User: The target is a RidA family protein from Gammaproteobacteria.

Target sequence: MNIGRHQTNERTSQVVVYNNVAYLCGQVAANADADITEQTKTMLAKVDALLDSVGSDRTRLLSATIFLKTMDDFAAMNSVWEQWLSAGHAPARACVQAAMARPELLVEISVTAAC

Starting binder sequence: DIYEYYFYSPEFRRFIAERRGLDPDEVEPDKFEYDDDGNPLLFYRLKNGFYVVPFAQVVLAFAARLAQ

Folding the sequences together gives this model.
């Protein structure tokens, strides 16, 4: 089986496909000076775009790891997450606190999905 | 730039709306930018506050159909 690599630079690929599984590069908000609700919405929109680019969608999620700068944002992030999910299609999920790559970033997600 | 051109295009806005079964007035161009890797991000805001972001090939495929 071949490994498909999409949107590849010297450091990362945005999506790697192997054995009908898409592995998404970690996604962060498009507008990092926004609050947690807005950051989560733009982050998930970028996830949708990457899934679409390889013939997948949010009904095919397998796993998700969500990183939060502070656990104080857990409820607000979950409110967006639960509204975004397709009913009955929640992935295997972890959510943990972590230091973020830039100080204004509040949330990041690592996703795998069937494709 | 082709991506910025189509982001502000009413024709492309209608196409994006139709892909989701929506009227164009329910899909508002909100923000256009490039990510750190140079990929275009065309954010359209929906009435429910969520976004749609077409990936780059959607823009190019649309542009190619108009050139025919």
């Amino acid at each position: 089986m071949n490994i498909g690599r999409h949107q590849t630079n010297e450091r990362t690929s945005q999506v790697v496909v192997y054995n009908n599984v898409a592995y998404l590069c970690g996604q962060v908000a498009a507008n990092a000076d926004a609050d947690i609700t807005e950051q989560t919405k733009t982050m998930l929109a970028k996830v949708d775009a990457l899934l679409d680019s390889v013939g997948s969608d949010r009904t095919r999620l397998l796993s998700a790891t969500i990183f939060l700068k502070t656990m104080d944002d857990f409820a607000a992030m979950n409110s967006v997450w639960e509204q975004w999910l397709s009913a009955g299609h929640a992935p295997a999920r972890a959510c943990v606190q972590a230091a973020m790559a830039r100080p204004e970033l509040l949330v990041e997600i690592s996703v795998t999905a069937a494709c | 730039d082709i991506y910025e051109y189509y982001f502000y295009s009413p024709e492309f806005r209608r196409f994006i709306a139709e892909r989701r079964g929506l009227d164009p007035d329910e899909v508002e161009p909100d923000k256009f930018e490039y990510d750190d890797d140079g990929n275009p991000l065309l954010f359209y805001r929906l009435k429910n506050g969520f976004y749609v972001v077409p990936f780059a090939q959607v823009v190019l495929a649309f542009a190619a159909r108009l050139a025919q």

Advisor: Every structure and outcome here is computed, so the verdicts reflect predicted interfaces rather than measured affinities.

User: What happens if the binder changes Tyr6 to Phe, Phe50 to Asn and Val53 to Phe?

Advisor: This design comes out far behind in the prediction, with no reliable placement. On the binder's third strand, Phe50 lies against the target's Lys41, Val80, Gln83 and Trp84, and Val53 against Ala45 and Ala49. Asparagine may cover too little and phenylalanine crowd the alanines. The starting binder remains the baseline.

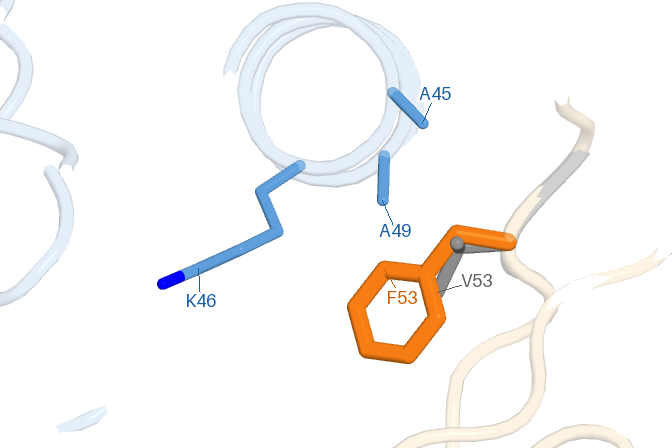
Val53 to Phe near target Ala45, Lys46 and Ala49, with the old side chain gray, the new orange and target residues blue. Each close-up shows one of several predicted models, with close polar atoms joined by dashes; the text counts only contacts that most of the models share.

User: And Phe50 to Ser with Phe55 to Leu?

Advisor: Predicted binding is much weaker, and the pose is uncertain. Both rings go, including the one resting on the target's Asp52 and Ser53. Tiny, polar serine probably cannot cover the patch around target Trp84.

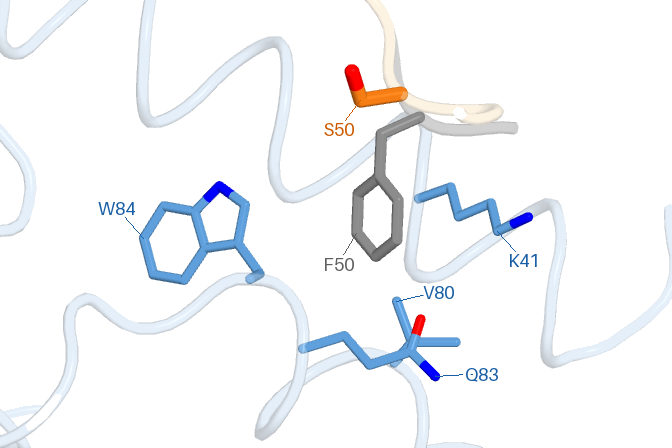
Phe50 to Ser beside target Lys41, Val80, Gln83 and Trp84.

User: Arg19 to Leu and Lys31 to Glu?

Advisor: The pair is predicted to impair binding and yields no dependable pose. Leucine cannot keep helical Arg19's salt bridge to target Asp52, while the charge reverses on the first strand, near target Asn31. Either could matter.

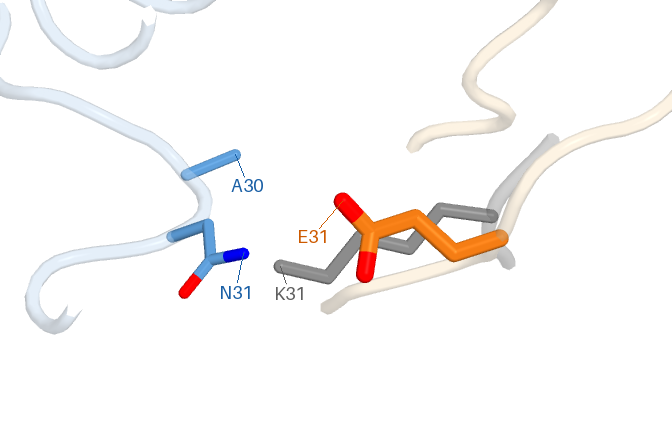
Lys31 to Glu, overlaid on the baseline pose near target Ala30 and Asn31.

User: How about Glu33 to Gln, Leu41 to Met and Phe55 to Trp?

Advisor: The prediction is essentially unchanged, so the baseline stays. Gln33 hydrogen-bonds to the backbone of target Ala30, and Met41 settles against target Lys46. Trp55 keeps contact with target Ser53 but loses Asp52, so gains and losses may cancel.

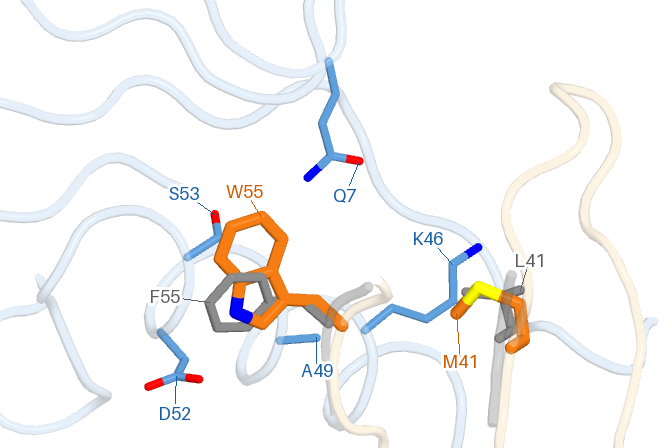
Phe55 to Trp and Leu41 to Met near target Lys46, Asp52 and Ser53.

User: Glu33 to Leu, Asn39 to Ser and Phe43 to Tyr?

Advisor: The modelled interaction gets much weaker, with no trustworthy pose. Asn39 hydrogen-bonds to target Gln7, which serine may not reach. Phe43, on the second strand, sits against target Ala30, Thr42, Ala45 and Lys46, where an added hydroxyl may not fit. No single replacement can be blamed.

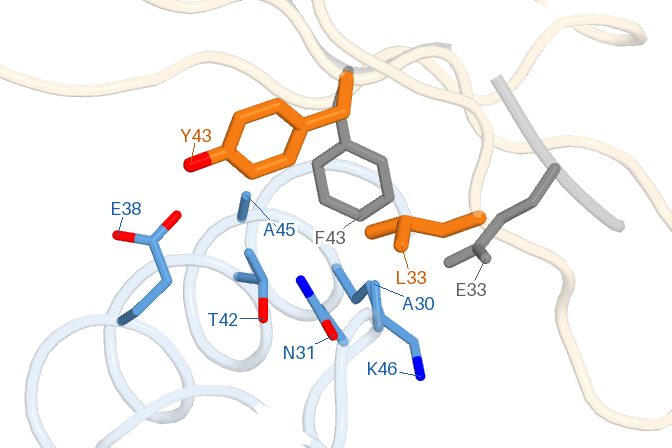
Phe43 to Tyr and Glu33 to Leu, overlaid on the baseline pose near target Ala30, Thr42 and Ala45.

User: Arg19 to Gly, Glu33 to Gln and Asp37 to Leu?

Advisor: This design finishes about level in the prediction and is not kept. In a loop, Leu37 trades hydrogen bonds with target Asn9 and Gln14 for packing. Gln33 again bonds to target Ala30, and binder Lys31 pairs with target Glu38. The bridge from Arg19 disappears, so it seems dispensable in this combination.

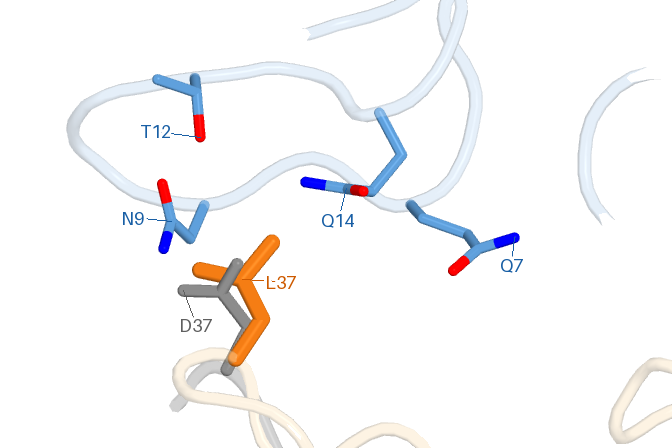
Asp37 to Leu beside target Asn9 and Gln14.

User: Glu33 to Leu, Asp36 to Glu and Pro54 to Ala?

Advisor: The design is predicted to bind far more tightly and becomes the baseline. Leu33 packs against target Ala30, a nonpolar neighbor that glutamate only grazes. The longer Glu36 forms a salt bridge from its loop to target Arg102, while Ala54 makes no lasting contact.

Elsewhere, binder Lys31 pairs with target Glu38 and Phe55 gains target Ala49 and Leu50, although Asn39 loses its hydrogen bond. The three replacements share the credit.

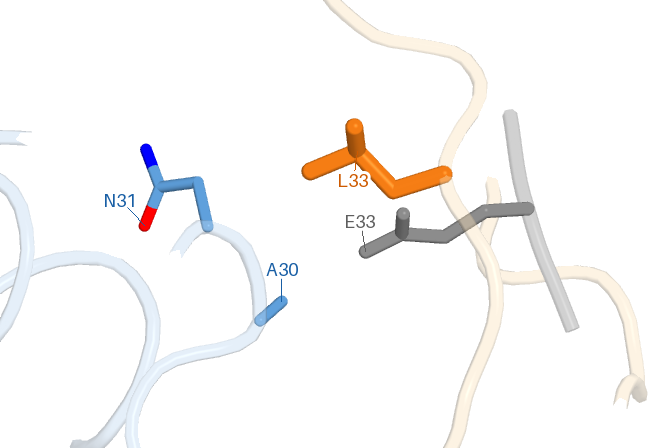
Glu33 to Leu beside target Ala30 and Asn31.

User: Next, Leu41 to Ile, Phe50 to Asp and Gln57 to Asp?

Advisor: These are predicted to impair binding severely. Asp50 only brushes target Lys41, abandoning Val80, Gln83 and Trp84, and a small charged group plausibly suits that patch poorly. Binder Gly49 also loses its backbone hydrogen bond to target Lys41, and Glu36 its salt bridge. Ile41 and Asp57 make little or no contact.

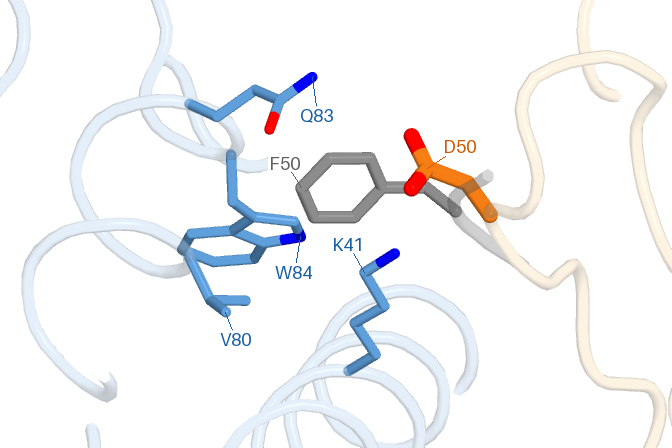
Phe50 to Asp beside target Lys41, Val80, Gln83 and Trp84.

User: Tyr34 to Gly and Gly49 to Tyr?

Advisor: The design falls far behind in the prediction and has no convincing pose. Gly49 bonds through its backbone to target Lys41, perhaps leaving no room for a ring. Tyr34 hardly meets the target, but glycine could loosen its strand.

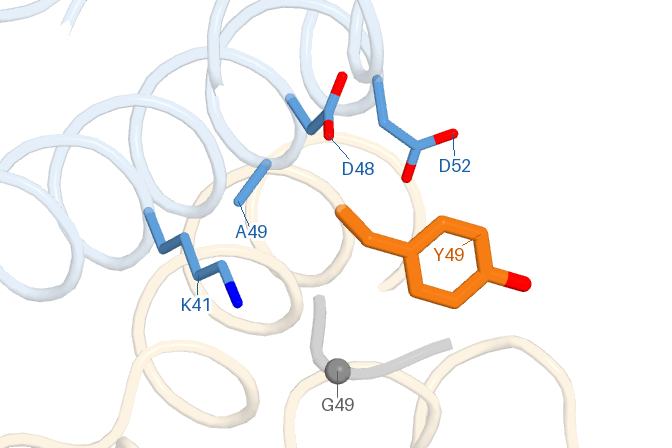
Gly49 to Tyr, overlaid on the baseline pose near target Lys41 and Asp48.

User: Leu33 to Pro, Glu36 to Asp and Val53 to Phe?

Advisor: Modelled binding weakens greatly, and no pose is credible. Proline may distort the strand facing target Ala30, and phenylalanine may again be too bulky where Val53 meets target Ala45 and Lys46. The shorter Asp36 cannot be judged separately.

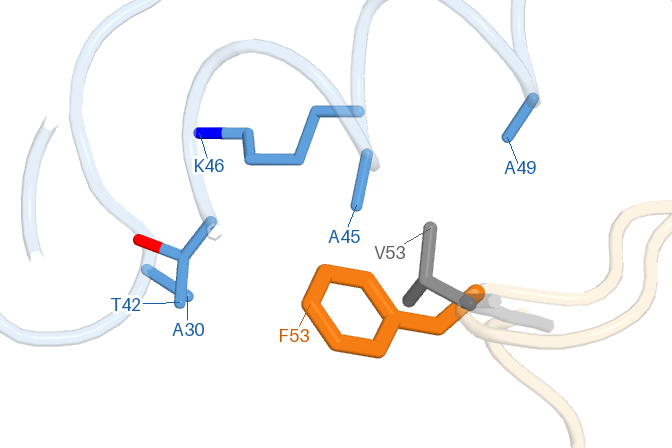
Val53 to Phe near target Ala45, Lys46 and Ala49.

User: What about Leu33 to Arg with Glu36 to Asp?

Advisor: This one comes out behind in the prediction. Arg33 swaps packing on target Ala30 for a hydrogen bond to its backbone, and binder Lys31 loses target Glu38. Asp36 still pairs with target Arg102, hinting that the cost lies more with position 33.

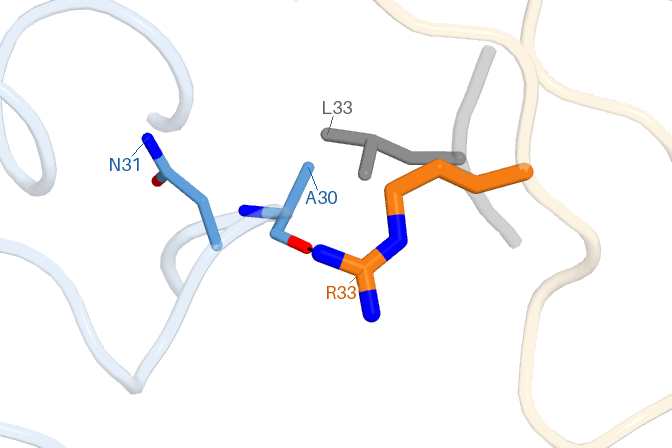
Leu33 to Arg beside target Ala30 and Asn31.

User: Phe43 to Glu and Phe50 to Asp?

Advisor: Predicted binding drops sharply, leaving no reliable pose. The rings covering target Ala45 and Trp84 both become acids, which would be costly to bury against largely nonpolar surfaces.

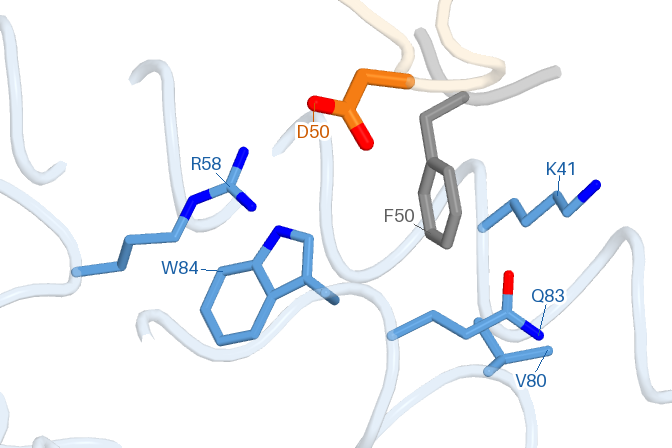
Phe50 to Asp, overlaid on the baseline pose near target Lys41, Val80, Gln83 and Trp84.

User: Lys31 to Leu and Phe43 to Trp?

Advisor: The modelled interaction is far weaker, and its geometry is uncertain. Leucine cannot form Lys31's salt bridge to target Glu38, and tryptophan may overfill the space by target Ala30, Thr42 and Ala45.

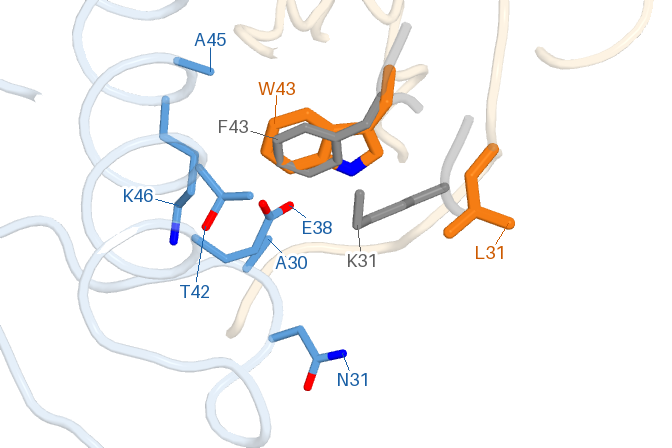
Phe43 to Trp and Lys31 to Leu near target Ala30, Glu38, Thr42 and Ala45.

User: Glu36 to Val and Phe50 to His?

Advisor: The design is predicted to bind more weakly. Val36 gives up the salt bridge to target Arg102. His50 keeps target Val80, Gln83 and Trp84 and hydrogen-bonds to Gln83, but loses Lys41. The decline is milder than in designs with Asn, Ser or Asp here, suggesting that a ring helps, though the accompanying replacements differ.

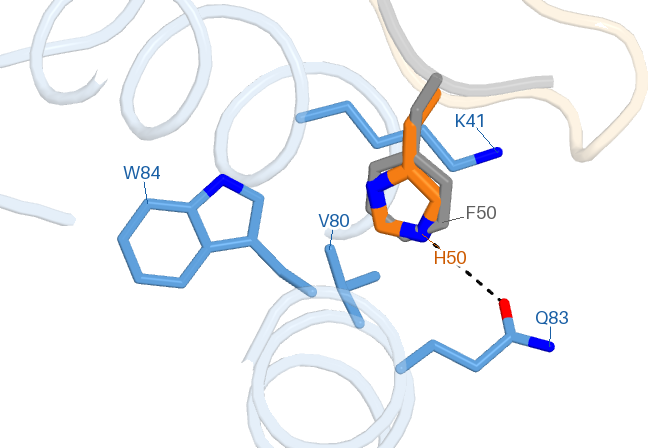
Phe50 to His beside target Lys41, Val80, Gln83 and Trp84.

User: Glu4 to Arg and Val52 to Ile?

Advisor: Together they are predicted to improve binding, making this the new baseline. Ile52, on the third strand, just reaches target Ala45, and binder Phe43 regains target Lys46. Arg4, in the first helix, has no stable target contact. These small shifts do not clearly explain the gain.

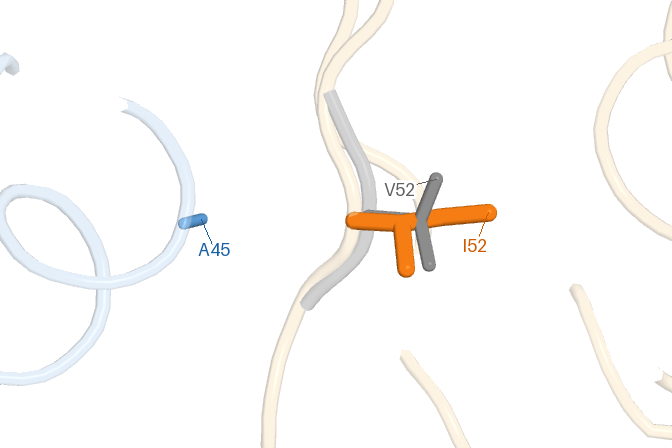
Val52 to Ile beside target Ala45.

User: Leu41 to Ile and Arg65 to Glu?

Advisor: The modelled interaction gets weaker. Leu41 packs on target Lys46, but isoleucine, branching nearer the backbone, loses touch. Binder Val53 also trades target Lys46 for Ala49. Position 65 has no steady contact either way, though its charge reversal could contribute.

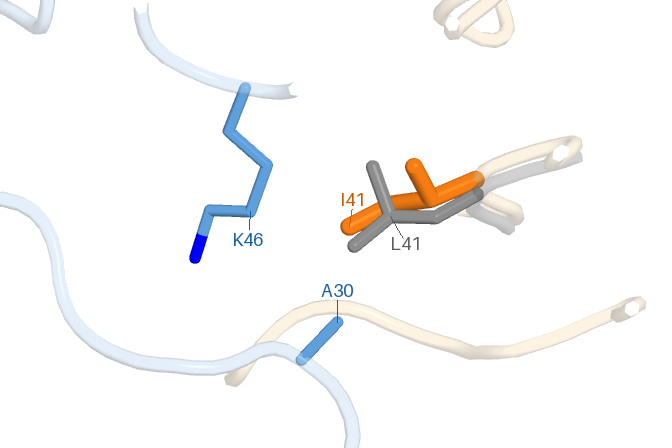
Leu41 to Ile near target Ala30 and Lys46.

User: Arg19 to Gln, Leu41 to Asn and Gln57 to Phe?

Advisor: This design lands far behind in the prediction, without a dependable pose. Gln19 lacks the charge to pair with target Asp52, Asn41 offers less nonpolar surface to target Lys46, and Phe57 adds bulk near target Gln7. An earlier design tolerates losing Arg19, so that alone may not explain the drop.

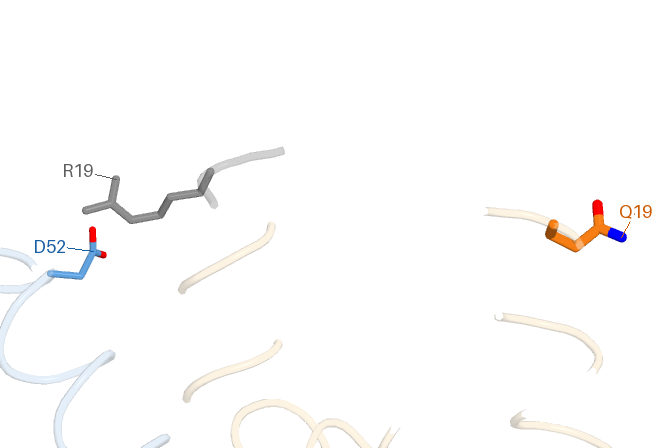
Arg19 to Gln, overlaid on the baseline pose beside target Asp52.

User: Which design is best overall?

Advisor: The one carrying Glu33 to Leu, Asp36 to Glu, Pro54 to Ala, Glu4 to Arg and Val52 to Ile. It is predicted to bind far more tightly than the starting binder, with a confidently modelled interface.

Final sequence: DIYRYYFYSPEFRRFIAERRGLDPDEVEPDKFLYDEDGNPLLFYRLKNGFYIVAFAQVVLAFAARLAQ

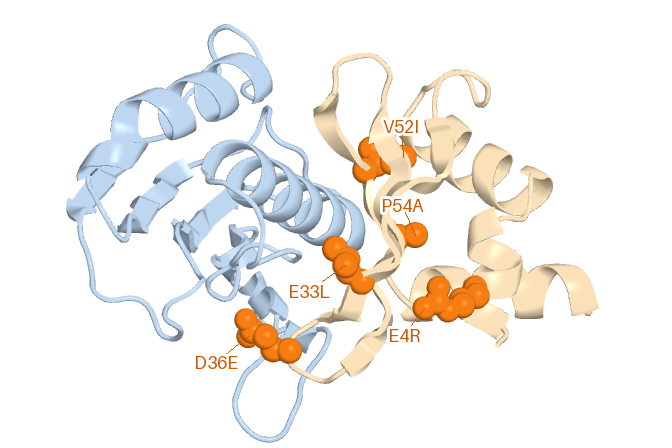
The final complex, with the target pale blue, the binder pale orange and side chains differing from the start as orange spheres.

User: What does this target want from a binder?

Advisor: The predictions favor nonpolar strand residues lying against the target's helices: Phe50 on Lys41, Val80, Gln83 and Trp84, Phe43 on Thr42, Ala45 and Lys46, and Phe55 on Ala49 and Leu50. They also favor a compact Val53, Leu41 against target Lys46 and Leu33 against target Ala30.

Around this core, the favored design pairs binder Lys31 with target Glu38, Glu36 with target Arg102 and, perhaps less critically, Arg19 with target Asp52. Binder Tyr51 hydrogen-bonds to target Glu38, though it is never varied, and Gly49's backbone bonds to target Lys41.

The predictions disfavor small polar or acidic residues at binder position 50, an acid or larger ring at 43, bulk at 49 or 53, proline or arginine at 33, and isoleucine or asparagine at 41. Because replacements always come in groups, each of these preferences remains an inference.